# An antibody Fv against 7,8-dihydroneopterin aldolase

The Fv covered a largely helical surface of 7,8-dihydroneopterin aldolase, where a patch of alanine, valine and isoleucine was rimmed by charged side chains. Nothing here was measured: the structures were predicted, and every binding outcome was inferred from them.

Target sequence: MDGLDEIALTGLRVFGRHGVFDFEREQGQHFVIDVVLKLRTAEAARTDDVRDTVHYGEVADAIVAIVAGEPVNLIETLAERIAVAVLADRRLASVRVTVHKPSAPIEAEFSDVSVSIERASIERASIERAAIDFPRSTP

Starting Fv: VH: QVQLVQSGAEVKKPGASVKVSCKAFGYTFTDSTIHWVRQAPGQGLEWVGWIDAKDGETNYAQKFQGRVTMTRDTSISTAYMELSRLRSDDTAVYYCARSNPYYRALDIWGQGTMVTVSS VL: DIQMTQSPSSVSASVGDRVTIACRASESIFVLLNWYQQRPGKAPQLLIYAAVLLQSGVPSRFSGSGSGTDFTLTINSLQPEDFATYYCQQHKSESLTFGGGTKLEIK

This is the structural model for those sequences.
């Protein structure tokens, strides 16, 4: 019972040039991004004010900027960059980022390749670690 | 080598027009948006506008609306900015800079073109 | 337009110092903010994008932080080449705006 809620952005399709091969850098391909944000939403629900929550449209814009931006070799690296940028917002406790590369240059039939990571904010992770270390009291 | 190379310095009288060119090297010109940013002597950076190199769509800062025209020629990978009805406070270095259309970070800059407007 | 306010307008520091430069947006822009360095007589260069991500080739003594309206650029252990003017820039809007700049001078 950590009291955290989720905001999910699923299936964000972005063109990028990530990969280890020259043809990937030159031609590019589409990547699909999923993010799940862990945060408290109760205050935003009370105020009905977008300023009191993490704006998912702005999250999408940031993800597009990163994925369409400077190429990296690995989708693990891409996922990490997205997580670091999104977690700059101190209201987030953690984020789960999944990067899909459905057109990965693999010599087999497949539908998708993905990497999924979960990262906690340094400040929020310290709070959650303290909560975990403190024994849960039975009433 | 990825670079943007601009035309040379210009000296103009008030009321004239100036057209600055920006030629792209080392990347696919049509994959980018070209921004124009000016800097008056001793002052900060001021965004003038952008042009999408693929389709020629433009967006100008309100201050320059009606006086600036941005064009490009994809056959020679070149963007242009024309500023009309020049006045002395248009004296500045004019930079072109590349971004992709999504993240709008200006990762490659031209060397700048000094435009001096004096009577 | 989204106004970007930088502070201070200038700062004096010595080689080896840690410096922070602030940037405030007139409305929330999440992390849609970039930082640039301009050395005297040179074109600006991109340092940081998405508020916190270093551009390739930028030394690790530079870091960015912030989200929403308040952002900082931090330079740890200043080097002689870091004496320059620094600009923030938002890209939430299609109409970009820059902060007024912060000039970092040798003490």
């Amino acid at each position: 019972m950590d009291g955290l809620d989720e905001i999910a952005l699923t299936g964000l399709r972005v063109f990028g040039r990530h990969g280890v091969f020259d043809f990937e850098r030159e031609q590019g391909q589409h990547f699909v991004i999923d993010v799940v944000l862990k945060l408290r939403t109760a205050e935003a629900a009370r105020t009905d004010d977008v300023r009191d929550t993490v704006h998912y449209g702005e999250v999408a814009d940031a993800i597009v900027a990163i994925v369409a931006g400077e190429p990296v070799n690995l989708i693990e690296t891409l996922a990490e960059r997205i997580a670091v940028a999104v977690l700059a917002d101190r209201r987030l406790a953690s984020v789960r980022v999944t990067v899909h590369k459905p057109s990965a240059p693999i010599e087999a039939e497949f539908s998708d390749v993905s990497v999924s990571i979960e990262r906690a904010s340094i400040e929020r992770a310290s709070i959650e670690r303290a909560a975990i270390d403190f024994p849960r009291s039975t009433p | 080598q990825v670079q943007l190379v601009q035309s040379g310095a210009e000296v103009k009288k008030p009321g004239a027009s100036v057209k600055v060119s920006c030629k792209a090297f080392g990347y696919t010109f049509t994959d980018s948006t070209i921004h124009w940013v000016r800097q008056a002597p001793g002052q900060g950076l001021e965004w003038v506008g952008w042009i999408d190199a693929k389709d020629g769509e433009t967006n100008y800062a309100q201050k320059f609306q009606g006086r600036v025209t941005m064009t490009r020629d994809t056959s020679i990978s070149t963007a242009y900015m024309e500023l009309s009805r020049l006045r002395s406070d248009d004296t500045a270095v004019y930079y072109c800079a590349r971004s992709n259309p999504y993240y709008r970070a200006l990762d490659i800059w031209g060397q700048g073109t000094m435009v001096t407007v004096s009577s | 337009d989204i106004q970007m306010t930088q502070s201070p307008s200038s700062v004096s520091a010595s080689v080896g110092d840690r410096v922070t430069i602030a940037c405030r947006a007139s409305e929330s822009i999440f992390v849609l903010l970039n930082w640039y360095q301009q050395r005297p007589g040179k074109a600006p260069q991109l340092l940081i994008y998405a508020a916190v991500l270093l551009q390739s080739g930028v030394p690790s003594r530079f870091s960015g932080s912030g989200s929403g309206t308040d952002f900082t650029l931090t330079i740890n252990s200043l080097q002689p080449e870091d004496f320059a003017t620094y600009y923030c820039q938002q890209h939430k809007s299609e109409s970009l705006t820059f902060g007024g700049g912060t000039k970092l001078e040798i003490k």

Numbering runs sequentially along each chain. Binder residues are marked VH or VL, and unmarked residues belong to the target. Each mutant was built on and compared with the reference, the best design up to that point.

## Valine in place of VL Ile29

VL Ile29, in CDR-L1, only grazed Glu58. The mutation was predicted to weaken binding. Valine grazed the same residue and VL Ser67 gained a hydrogen bond to Asp89, so the contacts did not explain the loss.

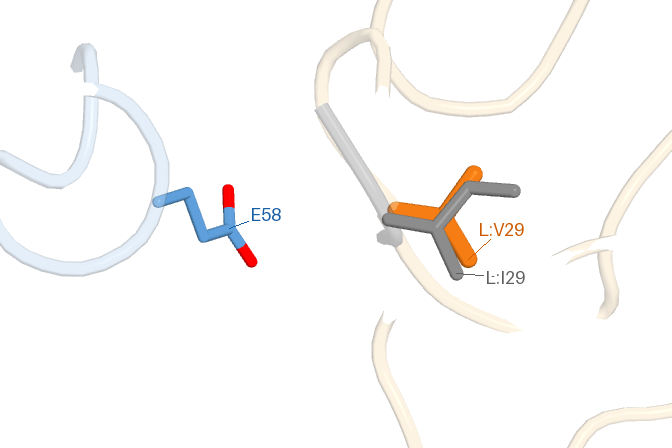
Valine (orange) in place of VL Ile29 (gray), with the target's Glu58 in blue. Only one of the repeated predictions is pictured each time, with dashes for its possible hydrogen bonds; only those that persist from model to model count as bonds in the text.

## Tyrosine in place of VL Lys92

VL Lys92, in CDR-L3, formed a salt bridge with Glu58. This mutant was far inferior by the score. It could not be placed reliably on the target, suggesting that a positive charge opposite Glu58 mattered.

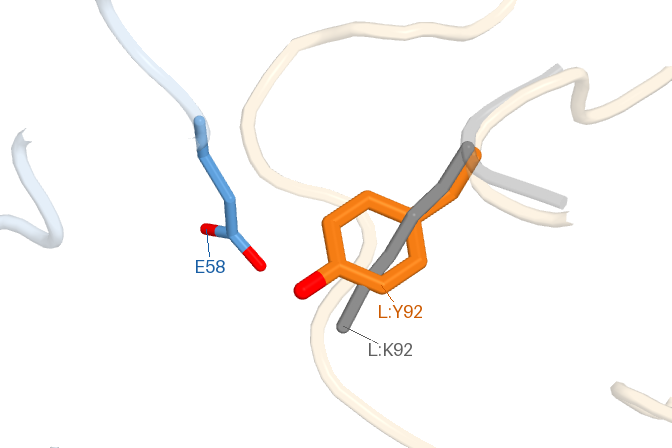
Tyrosine in place of VL Lys92, overlaid on the reference pose beside Glu58.

## Phenylalanine in place of VL His91

VL His91, also in CDR-L3, made marginal contact with Ala65. Phenylalanine was predicted to strengthen binding, and the mutant became the reference. The new ring packed against Ala65, and VL Ser67 gained a hydrogen bond to Asp89. A nonpolar ring probably suited the alanine methyl group better than a polar imidazole did.

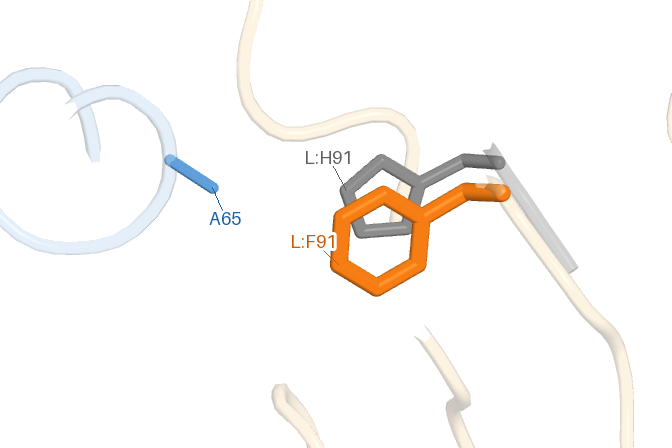
Phenylalanine in place of VL His91, with Ala65.

## Valine in place of VL Phe30

VL Phe30, in CDR-L1, nestled among Val54, Glu58, Val59, Ala62, Val86 and Asp89. Predicted binding weakened sharply with valine. No dependable pose emerged, probably because the short side chain could not bridge the helices as the ring had.

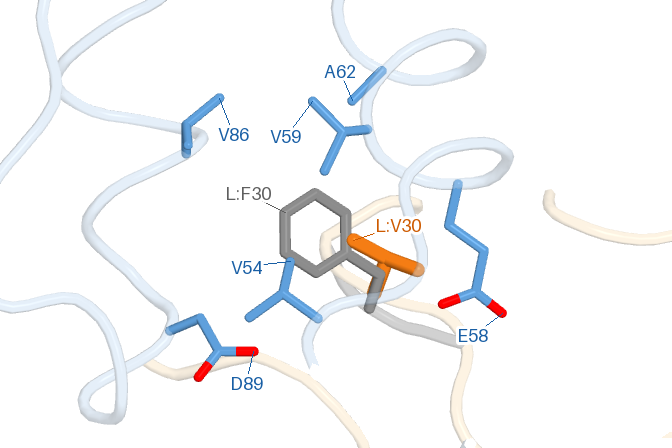
Valine in place of VL Phe30, overlaid on the reference pose with Val54, Glu58, Val59, Ala62, Val86 and Asp89.

## Leucine in place of VL Phe30

The same ring had nonpolar partners in Val59, Ala62 and Val86. By the score, the leucine mutant was far inferior. Its placement was uncertain, which suggested that the site needed the size and flat shape of the ring as well as hydrophobicity.

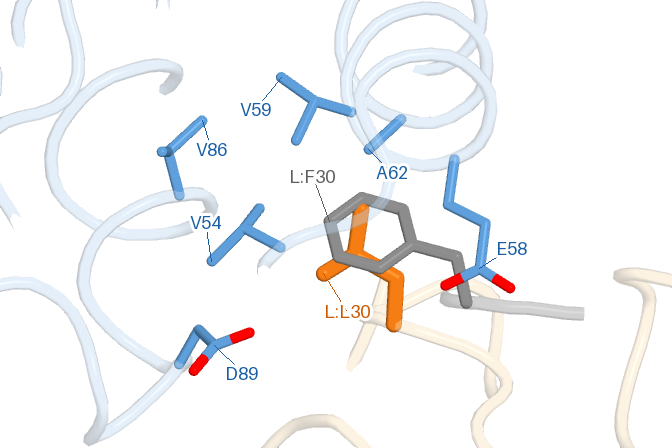
Leucine in place of VL Phe30, with Val54, Glu58, Val59, Ala62, Val86 and Asp89.

## Glutamate in place of VL Ile29

VL Ile29 still lay just within reach of Glu58. Glutamate was predicted to weaken binding greatly, and the model found no convincing pose. Repulsion from Glu58 may have contributed. Since valine also lost ground, isoleucine may have supported the loop carrying VL Phe30.

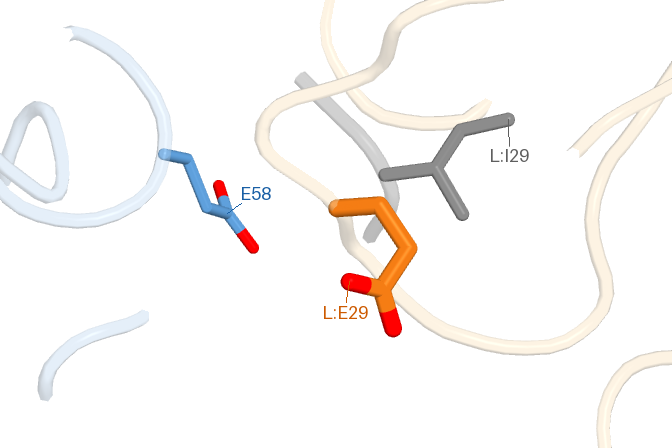
Glutamate in place of VL Ile29, overlaid on the reference pose near Glu58.

## Tyrosine in place of VL Leu32

VL Leu32, in CDR-L1, rested against Asp61 and Ala62. The score put this mutant far below the reference. No trustworthy complex was obtained, perhaps because the larger ring had too little room against the helix.

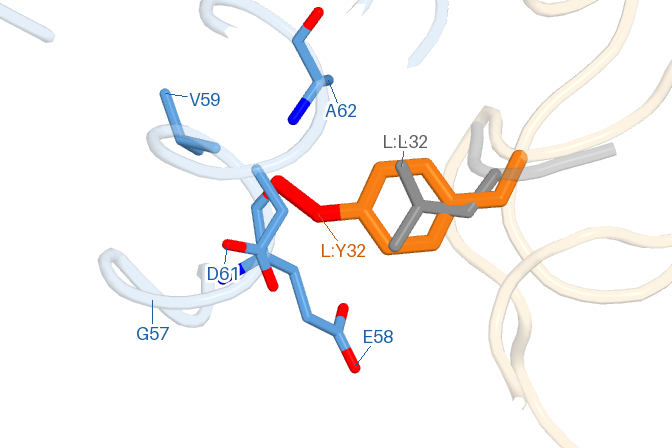
Tyrosine in place of VL Leu32, with Gly57, Glu58, Val59, Asp61 and Ala62.

## Arginine in place of VL Phe30

Besides its nonpolar partners, VL Phe30 touched the acidic Glu58 and Asp89. Arginine was predicted to weaken binding severely, and the pose was left unresolved. The nearby acids apparently could not compensate for putting a flexible, charged chain where a ring had fitted.

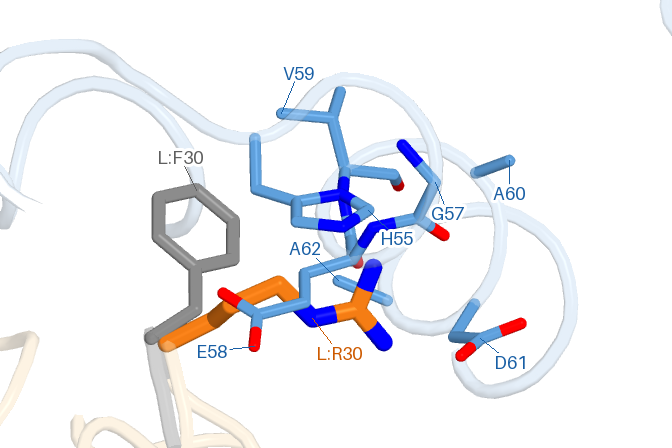
Arginine in place of VL Phe30, overlaid on the reference pose with His55 and Gly57 through Ala62.

## Arginine in place of VL Leu32

VL Leu32 covered Ala62 and the acidic Asp61. The arginine mutant was inferior by the score. The new side chain lay against Glu58 and formed salt bridges with it and Asp61, but VL Lys92 lost its bridge to Glu58 and VL Ser67 its hydrogen bond to Asp89. Arginine seemed to compete for an existing partner while giving up the packing on Ala62.

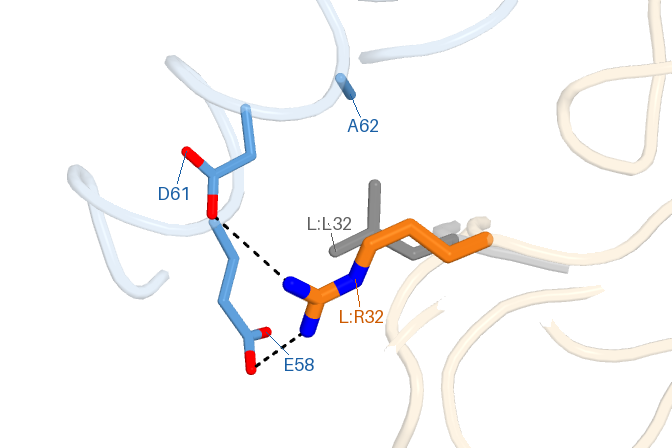
Arginine in place of VL Leu32, with Glu58, Asp61 and Ala62.

## Asparagine in place of VL Leu32

VL Leu32 met Asp61 and Ala62 through packing alone. A large loss of binding was predicted for asparagine. It kept those contacts and added hydrogen bonds to the backbone of Glu58 and Ala62, so the contacts alone gave no explanation. Burying a polar amide may have cost more than the bonds returned.

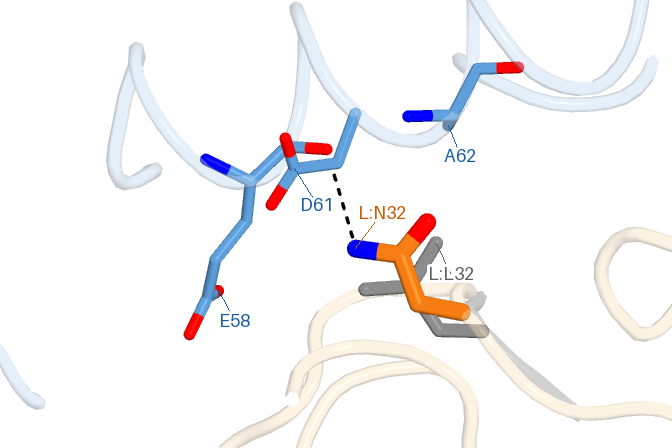
Asparagine in place of VL Leu32, with Glu58, Asp61 and Ala62.

## Serine in place of VH Tyr103

VH Tyr103, in CDR-H3, lay across Ala65 and Gly69. The serine mutant was far superior by the score and became the reference. Serine still packed against Ala65, while the Gly69 contact and the hydrogen bond from VL Ser67 to Asp89 disappeared. No new contact accounted for the gain, but a smaller residue may have let the loop settle more easily on the helix.

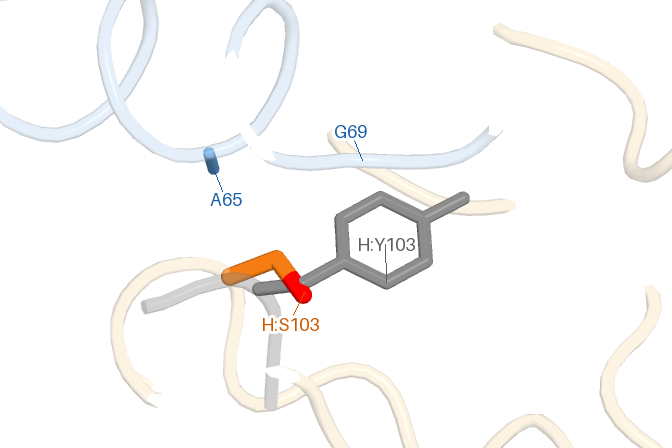
Serine in place of VH Tyr103, with Ala65 and Gly69.

## Aspartate in place of VL Leu53

VL Leu53, in CDR-L2, pressed against Ile66, Arg81 and Val84. Aspartate was predicted to weaken binding drastically. The Fv had no well-defined position, probably because a charge was poorly tolerated on this nonpolar patch, even beside Arg81.

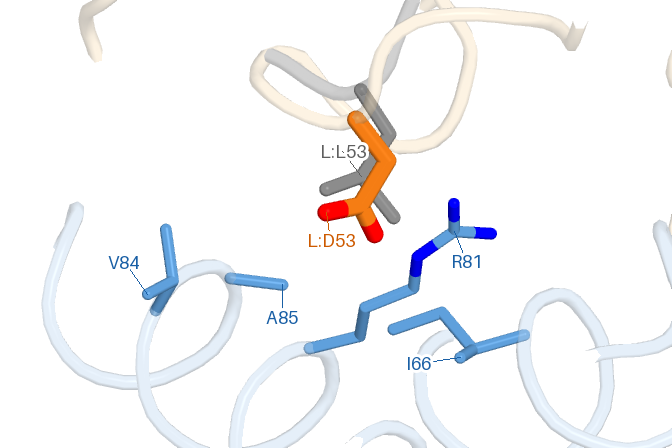
Aspartate in place of VL Leu53, with Ile66, Arg81, Val84 and Ala85.

## Glycine in place of VH Tyr102

VH Tyr102, in CDR-H3, leaned on Val64 and Ala68. Glycine was predicted to strengthen binding and was carried into the reference. It only brushed Val64, Ala65 and Ala68, and VH Asn100 stopped packing against Ala68. Reduced contact did not explain the improvement, though less bulk or a freer backbone may have relaxed the loop.

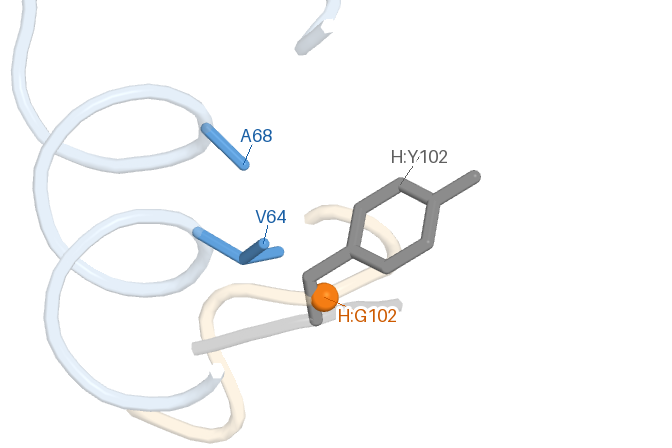
Glycine in place of VH Tyr102, with Val64 and Ala68.

## Arginine in place of VL Lys92

VL Lys92 remained paired with Glu58. Arginine left predicted binding essentially unchanged, so lysine stayed. The mutant kept the salt bridge and added packing against Glu58, consistent with charge mattering more than the choice of basic residue.

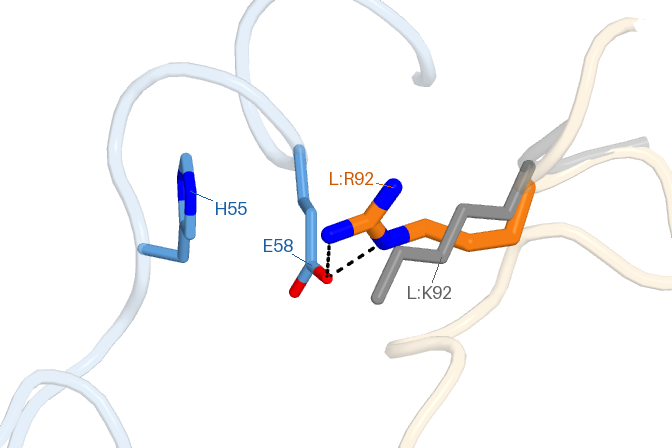
Arginine in place of VL Lys92, with His55 and Glu58.

## Tryptophan in place of VL Ser56

VL Ser56, in CDR-L2, touched Glu70 and held it through backbone and side-chain hydrogen bonds. The mutant was about level with the reference by the score and was not kept. Tryptophan packed against Glu70 without those bonds, while VL Gln55 gained a hydrogen bond to it, possibly offsetting the loss.

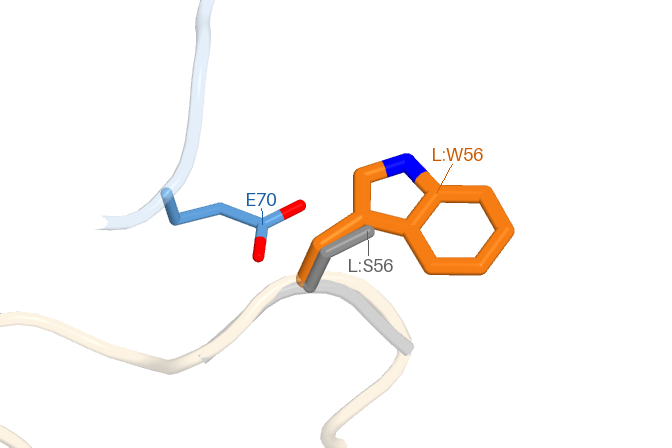
Tryptophan in place of VL Ser56, with Glu70.

## Lysine in place of VL Leu53

In this reference, VL Leu53 contacted Ile66, Arg81, Val84 and Ala85. Lysine was far inferior by the score and gave no reliable pose. As with aspartate, burying a charge was the likely cost, perhaps compounded by repulsion from Arg81.

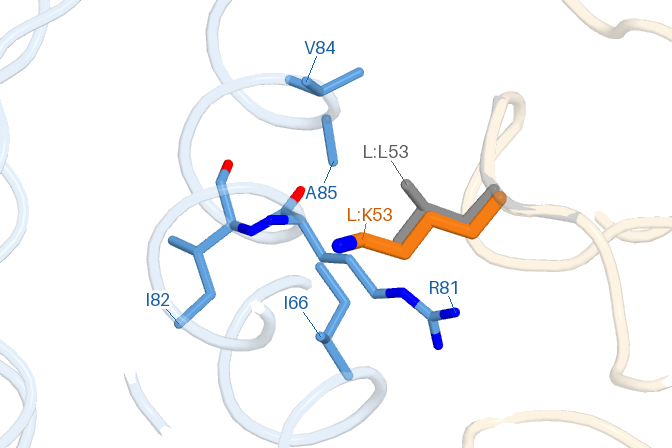
Lysine in place of VL Leu53, overlaid on the reference pose with Ile66, Arg81, Ile82, Val84 and Ala85.

## VL Phe91, VH Ser103 and VH Gly102 together

The best design carried phenylalanine in place of VL His91, serine in place of VH Tyr103 and glycine in place of VH Tyr102. It was far superior to the starting Fv by the score, and its interface was predicted with confidence.

Final Fv: VH: QVQLVQSGAEVKKPGASVKVSCKAFGYTFTDSTIHWVRQAPGQGLEWVGWIDAKDGETNYAQKFQGRVTMTRDTSISTAYMELSRLRSDDTAVYYCARSNPGSRALDIWGQGTMVTVSS VL: DIQMTQSPSSVSASVGDRVTIACRASESIFVLLNWYQQRPGKAPQLLIYAAVLLQSGVPSRFSGSGSGTDFTLTINSLQPEDFATYYCQQFKSESLTFGGGTKLEIK

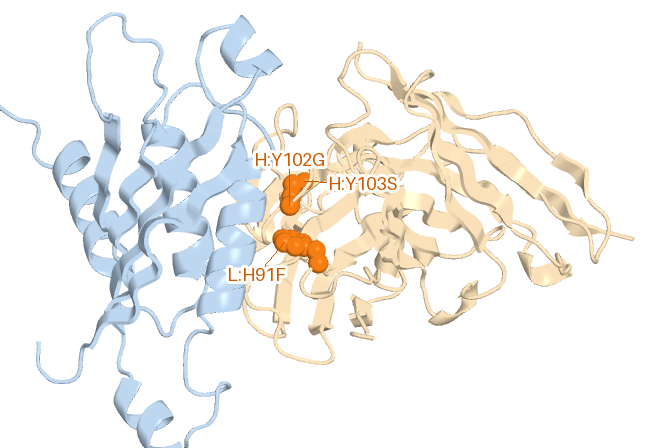
The final complex, with the target pale blue, the Fv pale orange and the mutated side chains as orange spheres.

The predictions favored a nonpolar VL core: an aromatic ring at VL Phe30, leucines at VL Leu32 and VL Leu53, and VL Phe91 against Ala65, with VL Ile29 left intact. At the rim they favored lysine or arginine at VL position 92, facing Glu58, while VL position 56 accepted serine or tryptophan. The polar links from VH Asp31 to Arg17, VH Asn100 to the Ala68 backbone and VL Tyr49 to Arg81 persisted, but those positions were never mutated.

In CDR-H3, small residues at VH positions 102 and 103 were preferred to tyrosines. The predictions argued against removing the VL Phe30 ring, losing the charge opposite Glu58, putting charge at VL position 53, or placing bulky or polar residues at VL position 32, even when they brought new hydrogen bonds or salt bridges.